# Editing a nanobody against a Mycobacteriales synthase

An aspartate sits on a surface helix with arginines nearby, offering a negative charge in positive surroundings. It marks a site on 2-succinyl-6-hydroxy-2,4-cyclohexadiene-1-carboxylate synthase from Mycobacteriales, the target of this nanobody. Every structure and outcome here is computed, and none is measured.

Target sequence: MTGQKPPLVLLHPFTSSGRIWDELVPLLSDHHTVYAPTGTGHRGGRTPQRRPVTTADLYDDAERWLDENNLDRPNLVGNSGGAGAAIELARRGRASSVCAISPAGFWSTSDGSAARVIRLVRLGGRVFRVMAPVAPLLLRTPLGRRLALRNFVCHGERLRPERAYALFFEDPLGCTIMNEVEPDEIQPLDPLPCPITLAWAQHARFVPAEPYGRIARDRLPGANWVDLPGTGHNAFIDAPQLVAKVILATTGAAS

Starting nanobody: QVQLVESGGGLVQAGDSLTLSCAASGRTFSIYTMGWFRQHPGKEREFVASILVSSGITYYADSVKGRFTISRDDVKNMVYLQMNSLKPEDTAVYYCAAPTEVYVGGDANVYDYWGQGTQVTVSS

A model of the two together, with the target as the first chain:
């Protein structure tokens, strides 16, 4: 017997894993059958079949995952790189709706903005590797969690120390493809193949609303725009109730 | 791969308590959800409880809410099902199970790894 709730797939940001969504999941589970797969080359995900892994390979693997789970056109949520994957799956006709949270990829290769973002991600990975031995100590206090995680979330103090370590140290350290995936540019999509919401975190330090939100509106002119006040890049950790409301409005479950 | 082994089943009286254990081994680092299902004689497996391993967030079937508690010991790779106020209707084979991904829902077909089961019998 199959479930009666419409499927909803949560696509994690680059270097993370499906477990980053845990606080959001209970707010969605009454309305949807919720899946949060871990992408190829990420901690807990599949081993890549070939190296180097491209963004196109990650998109193809996400679509294959949908096929293997008999999901034709699920509702999709993505954050950062996962939002880019959600938009690409929509382009392929594989989505009933998309909620894209601070999507990565609304840049241009001609002005160096894509290269700058990937350099910051790679530098961050090096910093994490150096800091990993002392990170458990830094994460023991609420102040330590707030300061150490400030580039990702506004309220790191709300995460338990072991969860903060798992999400922001263990997962990136377990990402075997961090230094080989090149940035991809999200191409224009008009008309939209399904409802799409662009939900932008106020303090998205990696992918700020200016200029990237403006570019996103230009490339997806039919998409709904929603600001997420008081949130960092991983907005669903800072404000899970707000993010869930935006998602359910996008999927139509709240109406 | 992942192997799951249940223990702690047995025969008890209505109103008693019982704790089931599930030991996970193998590639446990890739397991983000652990759950318990049960199978009554002649029926399909039904969802009992689950836990999201990283956050500790739990879910329960309506029939067991308030009586059963799922918990975990991350150091030992153990998941427990504390069953209080047992009823004859709780008599079943109990299975520990895990999907390969984070999942919230009661569809047994999503779960990839299963233990062999442990019998719980609750007499009147």
């Amino acid at each position: 017997m199959t479930g009666q709730k419409p499927p909803l797939v949560l696509l994690h940001p680059f270097t993370s894993s499906g477990r980053i969504w845990d606080e959001l999941v209970p707010l969605l589970s009454d309305h949807h059958t919720v899946y949060a797969p871990t992408g190829t080359g990420h901690r807990g995900g599949r081993t890549p079949q070939r190296r180097p892994v491209t963004t196109a390979d990650l998109y193809d693997d996400a679509e294959r995952w949908l096929d293997e789970n008999n999901l034709d056109r699920p509702n999709l949520v993505g954050n950062s790189g996962g939002a880019g994957a959600a938009i690409e799956l929509a382009r392929r006709g594989r989505a009933s709706s998309v909620c894209a949270i601070s999507p990565a990829g609304f840049w241009s290769t001609s002005d160096g903005s894509a290269a700058r973002v990937i350099r910051l991600v790679r530098l961050g990975g090096r910093v994490f590797r150096v800091m990993a031995p002392v990170a458990p100590l830094l994460l023991r206090t609420p102040l330590g969690r707030r300061l150490a995680l400030r580039n990702f979330v506004c309220h790191g103090e709300r995460l338990r120390p072991e969860r903060a370590y798992a999400l922001f140290f263990e997962d990136p350290l377990g990402c075997t493809i961090m230094n080989e995936v090149e940035p991809d540019e999200i191409q224009p999509l008009d008309p939209l193949p399904c409802p799409i919401t662009l939900a932008w975190a106020q303090h998205a330090r990696f992918v700020p609303a200016e200029p990237y939100g403006r570019i996103a509106r230009d490339r997806l002119p039919g998409a709904n725009w929603v600001d997420l006040p008081g949130t960092g890049h991983n907005a669903f950790i800072d404000a899970p109730q707000l993010v869930a409301k935006v998602i359910l409005a996008t999927t139509g479950a709240a109406s | 791969q992942v192997q799951l082994v249940e223990s702690g089943g047995g025969l008890v009286q209505a109103g008693d308590s019982l704790t089931l254990s599930c030991a996970a081994s193998g590639r446990t680092f890739s397991i983000y959800t652990m759950g318990w299902f049960r199978q009554h004689p002649g029926k399909e497996r039904e969802f009992v409880a689950s836990i999201l391993v990283s956050s500790g967030i739990t879910y329960y079937a309506d029939s067991v809410k308030g009586r059963f508690t799922i918990s975990r010991d991350d150091v030992k790779n153990m998941v427990y099902l504390q069953m209080n106020s047992l009823k004859p209707e709780d008599t079943a084979v109990y299975y520990c199970a895990a999907p390969t991904e984070v999942y919230v829902g009661g569809d047994a077909n999503v779960y990839d790894y299963w233990g062999q089961g442990t019998q719980v019998t609750v007499s009147s």

Residues are numbered sequentially along each chain, without an antibody numbering scheme. At the start, the binder's CDR1 loop lies against target Arg19, Arg43 and Gly44. CDR2 covers the aspartate, Asp22, and CDR3 follows the strand from target Thr33 to Tyr35 and the loop beyond it.

Each step edits the binder and is compared with the baseline, the best design up to that point.

## Step 1: valine in place of Glu101, leucine in place of Val104

What happens when both CDR3 positions become more hydrophobic?

Prediction: The design is expected to be a much stronger binder, and it becomes the baseline.

Val101 keeps the glutamate's packing against target Pro37 and Trp65 but gives up its hydrogen bond to the Thr38 backbone. Leu104 stays on target Val25, trades Ser29 for Pro26 and loses a backbone hydrogen bond with Val34. Elsewhere, binder Ile57 gains target Glu23, while binder Tyr59 leaves Pro26. Covering nonpolar surface may outweigh the lost hydrogen bonds, though neither edit can be credited alone.

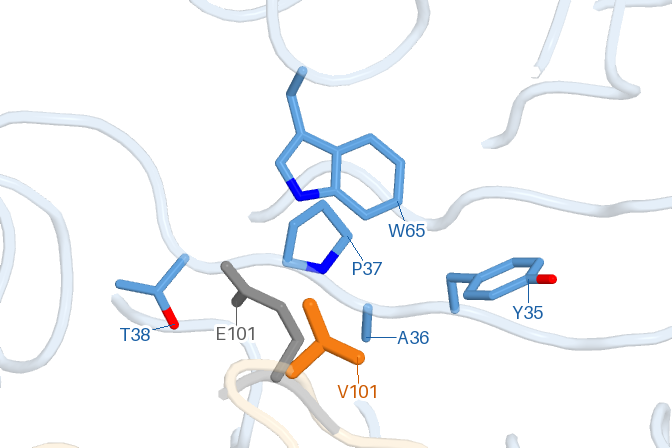
Valine in place of Glu101 near target Pro37, Thr38 and Trp65, with the old side chain gray, the new one orange and target residues blue. Throughout, dashed lines are the polar contacts of just the one model drawn; the text goes by what most predictions agree on, which may be fewer bonds.

## Step 2: glutamine in place of Tyr103

Can an amide stand in for this CDR3 ring?

Prediction: The edit is predicted to weaken binding, so Tyr103 stays.

The tyrosine only grazes target Thr33 and Val34, whereas glutamine hydrogen-bonds to the Val34 backbone. The contacts do not explain the decline, but they show that an added hydrogen bond need not improve a design.

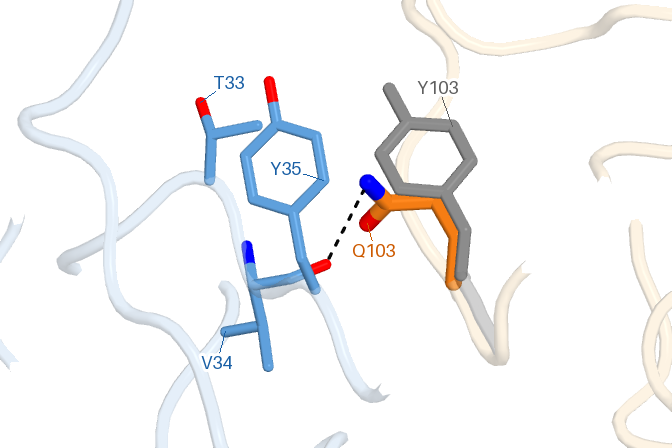
Glutamine in place of Tyr103 beside target Thr33, Val34 and Tyr35.

## Step 3: tryptophan in place of Val53

What does a large aromatic side chain do here in CDR2?

Prediction: The variant comes out behind in the prediction and is set aside.

Neither residue makes lasting contact with the target, and binder Phe29 stops packing on target Arg43. The added bulk may disturb neighboring binder loops while covering no new target surface.

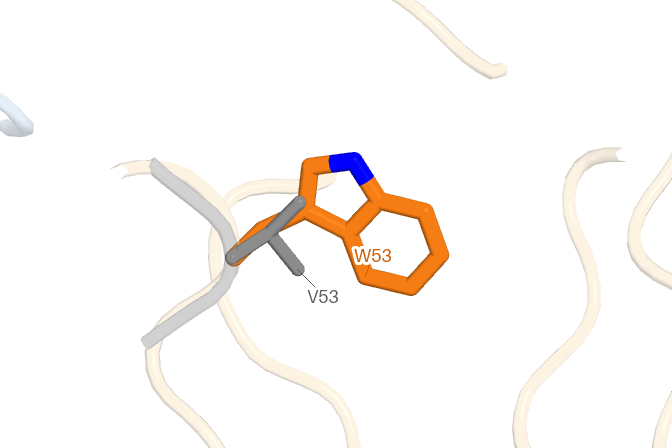
Tryptophan in place of Val53, with no target residue close enough to draw.

## Step 4: tryptophan in place of Val53, isoleucine in place of Leu104

How does the same tryptophan fare alongside a CDR3 edit?

Prediction: This pair is far less likely to bind, by the model, and the baseline stands.

Trp53 again finds no stable partner. Ile104 keeps target Val25 and Pro26 and adds Ser29, but in CDR1, Phe29 loses its packing on target Arg43 and Tyr32 loses target Ser17. The drop exceeds that for tryptophan alone, suggesting that isoleucine's branching close to the backbone fits less well, at least in this combination.

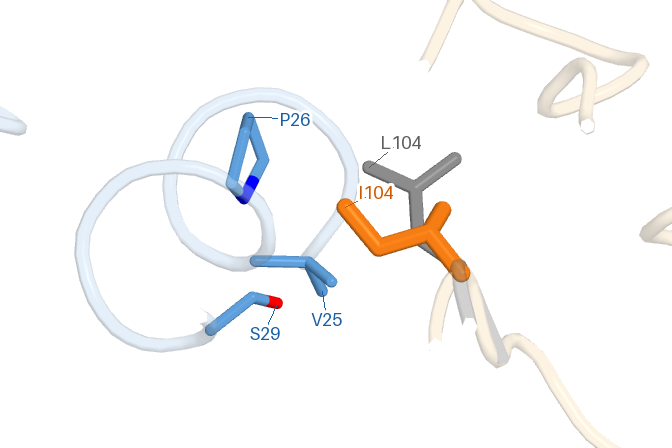
Isoleucine in place of Leu104 near target Val25, Pro26 and Ser29.

## Step 5: serine in place of Phe29

How much does this CDR1 ring matter?

Prediction: The edit is predicted to be tolerated, with no clear change, and the baseline keeps Phe29.

Phenylalanine packs on target Arg43 and Gly44, and its backbone hydrogen-bonds to Arg43. Serine merely brushes both. Since that loss costs so little, this contact is probably peripheral.

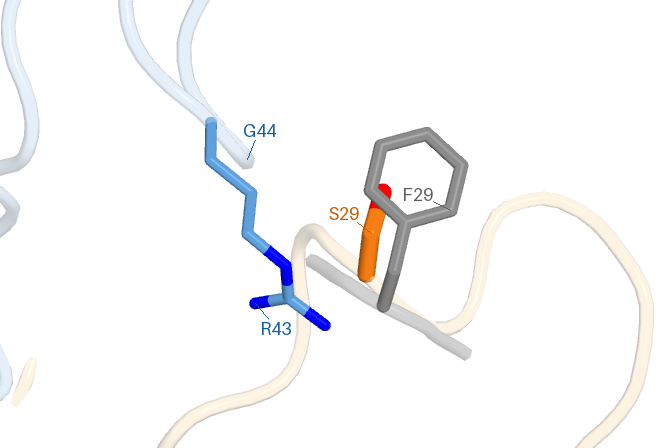
Serine in place of Phe29 beside target Arg43 and Gly44.

## Step 6: alanine in place of Val101, valine in place of Leu104

What follows from shortening both side chains?

Prediction: The design is expected to be a weaker binder, so Val101 and Leu104 remain.

Ala101 touches target Pro37 but no longer reaches Trp65. Val104 regains target Ser29 and the backbone bond with Val34 while losing Pro26. Binder Val102 also leaves target Gly18 and Arg19. The result fits a preference for fuller nonpolar packing, without showing which position matters more.

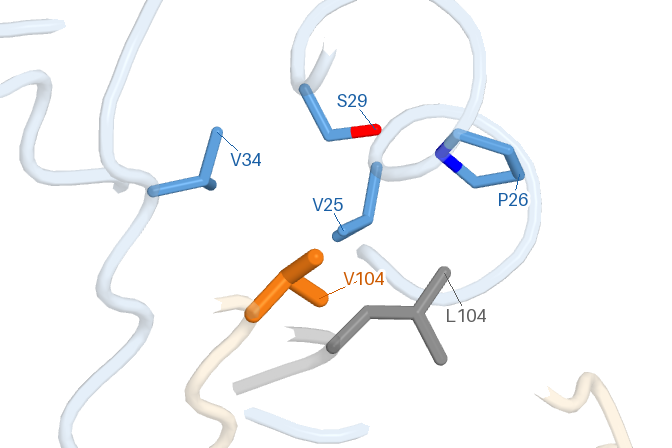
Valine in place of Leu104 among target Val25, Pro26, Ser29 and Val34.

## Step 7: tyrosine in place of Ser55

Can this CDR2 position carry its hydroxyl on a ring?

Prediction: The edit is predicted to be very damaging and is discarded.

Ser55 hydrogen-bonds to target Asp22 through both side chain and backbone. Its backbone also bonds to target Arg160, and it packs against Arg163. With tyrosine, the model cannot place the binder reliably. The ring is probably too large for this close polar network.

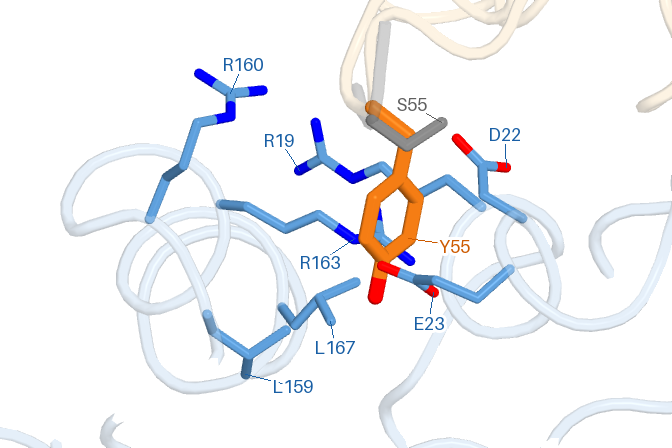
Tyrosine in place of Ser55, laid onto the earlier design's pose near target Asp22, Arg160 and Arg163.

## Step 8: tyrosine in place of Leu52

How does an aromatic side chain fare at this CDR2 position?

Prediction: The edit is predicted to weaken binding sharply, and Leu52 is retained.

Leucine packs on target Asp22, while the tyrosine variant has no dependable modelled complex. A longer, stiffer side chain may keep CDR2 from settling against the helix.

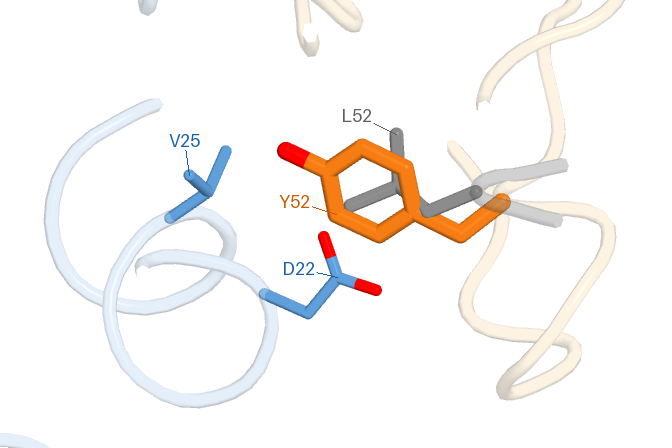
Tyrosine in place of Leu52 near target Asp22 and Val25.

## Step 9: threonine in place of Ser54

What does an extra methyl group change in CDR2?

Prediction: The variant comes out level in the prediction, leaving the baseline unchanged.

Serine packs on target Arg19 and hydrogen-bonds to Arg163. Threonine keeps the packing but bonds instead to Arg19 and, through its backbone, to Arg160. Either small hydroxyl side chain seems able to find a partner among these arginines.

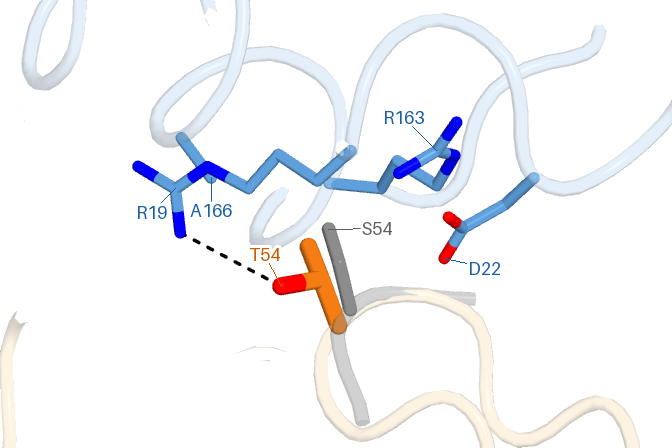
Threonine in place of Ser54 near target Arg19, Asp22 and Arg163.

## Step 10: aspartate in place of Ser55

What does a negative charge do at this position?

Prediction: The variant is much less likely to bind, by the model, so Ser55 stays.

No credible binding arrangement emerges. Despite the nearby arginines, aspartate would face target Asp22, with Glu23 close by. It cannot donate the hydrogen bond that serine's hydroxyl offers, and the like charges probably repel.

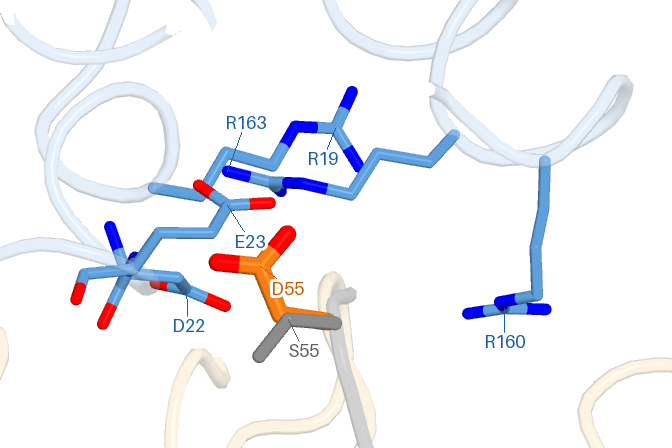
Aspartate in place of Ser55, laid onto the earlier design's pose near target Asp22, Glu23 and Arg163.

## Step 11: serine in place of Tyr32, valine in place of Tyr103

Can smaller residues replace these CDR1 and CDR3 tyrosines?

Prediction: The design comes out far behind in the prediction, and neither edit is kept.

Tyr32 packs on target Ser17 and Arg19 and hydrogen-bonds to the backbone and side chain of Arg43. Ser32 sustains none of this. Val103 only skims target Val34, much as the tyrosine did. The contacts point toward position 32, but step 2 shows that position 103 is also sensitive, so both may contribute.

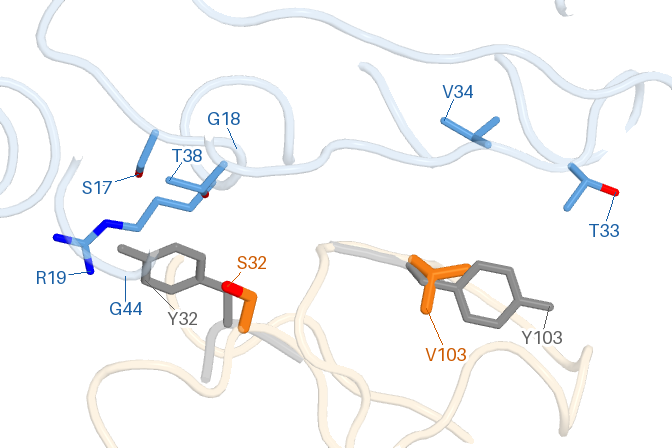
Serine in place of Tyr32 and valine in place of Tyr103, with target Ser17, Arg19, Thr33 and Val34.

## Step 12: serine in place of Pro99

What happens when CDR3 loses its proline?

Prediction: The design is expected to be a stronger binder and becomes the new baseline.

Neither residue holds a contact with the target, so the effect appears indirect. Binder Val101 shifts from target Pro37 to Tyr35. Binder Tyr32 gains a hydrogen bond to target Ser17 and loses the one to Arg43's side chain, while binder Arg27 loses its bond to the target Gly45 backbone. Proline restricts the backbone, and removing it may let the loop settle more comfortably.

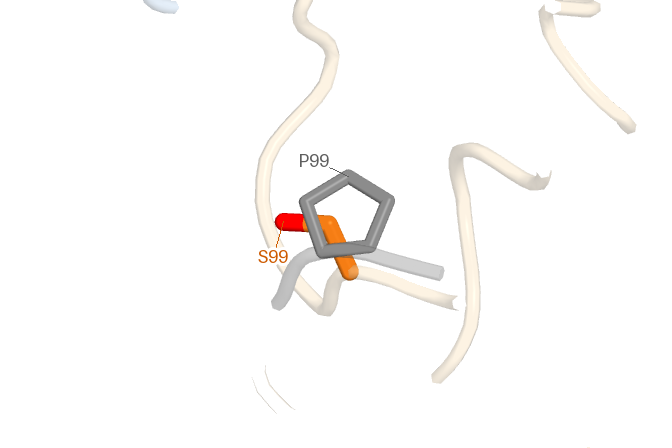
Serine in place of Pro99, with no target residue close enough to draw.

## Step 13: glutamate in place of Tyr103

How does an acidic side chain fare along the target strand?

Prediction: The edit is predicted to be severely damaging and is dropped.

In this baseline, Tyr103 packs on target Tyr35. With glutamate, the binder's placement becomes uncertain. Every replacement tried here removes the ring and belongs to a design that falls behind, suggesting that the ring supports packing or loop shape. A charge may add a further cost.

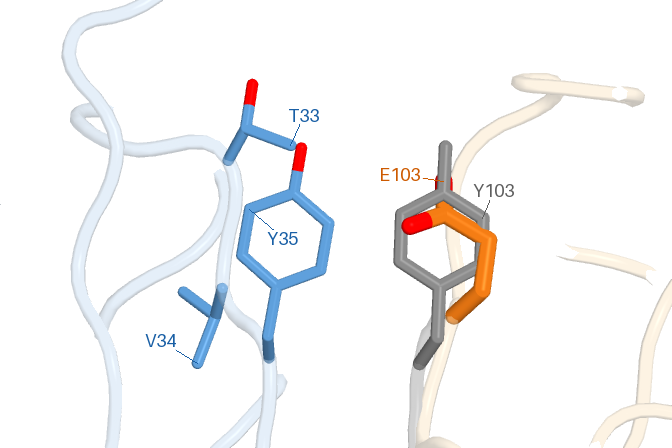
Glutamate in place of Tyr103, laid onto the earlier design's pose beside target Thr33, Val34 and Tyr35.

## Step 14: aspartate in place of Ser54, asparagine in place of Ser55

What happens when both CDR2 serines change together?

Prediction: The design is expected to be a far weaker binder, and the baseline holds.

Asp54 forms salt bridges with target Arg19 and Arg163 but sits near the like-charged Asp22. Asn55 still packs on Asp22, yet loses serine's hydrogen bonds and its contact with Arg163. The salt bridges apparently cannot offset the repulsion and lost bonds, although the two edits cannot be separated.

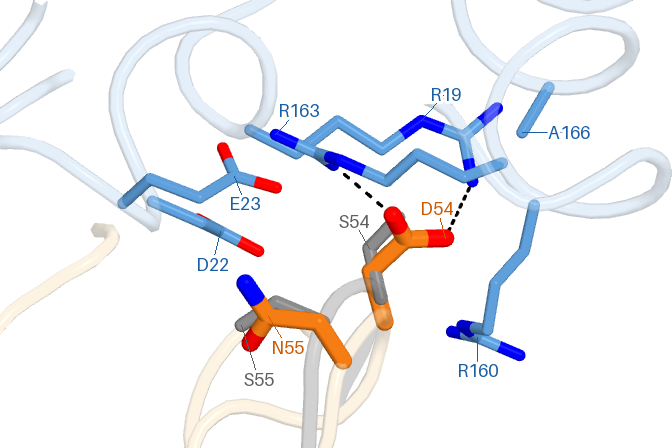
Aspartate in place of Ser54 and asparagine in place of Ser55 near target Arg19, Asp22 and Arg163.

## The resulting design

The best design comes from step 12, with serine in place of Pro99, valine in place of Glu101 and leucine in place of Val104. Its interface is modelled with confidence, and it is expected to be a much stronger binder than the starting nanobody.

Final sequence: QVQLVESGGGLVQAGDSLTLSCAASGRTFSIYTMGWFRQHPGKEREFVASILVSSGITYYADSVKGRFTISRDDVKNMVYLQMNSLKPEDTAVYYCAASTVVYLGGDANVYDYWGQGTQVTVSS

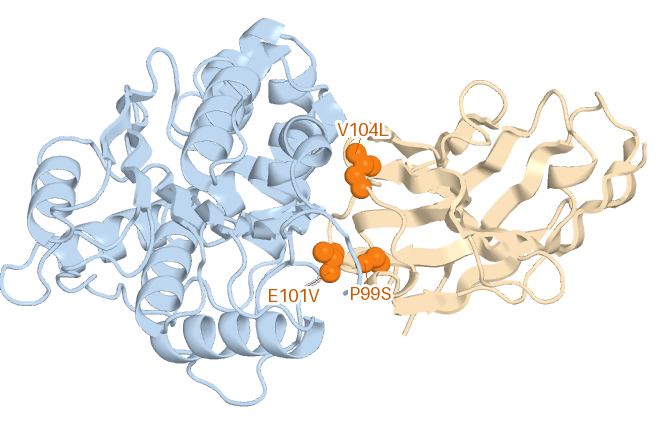
The whole final complex, with the target pale blue, the binder pale orange and side chains that differ from the start as orange spheres.

## What this target wants

Around target Asp22, the predictions favor compact, uncharged CDR2 residues: serine at binder position 55, serine or threonine at 54, and leucine at 52.

In CDR3, they favor nonpolar packing, with Val101 against target Tyr35 and Trp65, Leu104 against Val25 and Pro26, and tyrosine at 103. Binder Val102, never edited, pairs its backbone with target Ala36, and serine is preferred to proline at binder position 99. In CDR1, Tyr32 appears worth keeping for its reach to target Ser17, Arg19 and Arg43, while the ring at binder position 29 seems dispensable.

The predictions disfavor bulky aromatics at binder positions 52, 53 and 55, acidic side chains close to target Asp22 or at binder position 103, and shortening binder residues 101 and 104 together.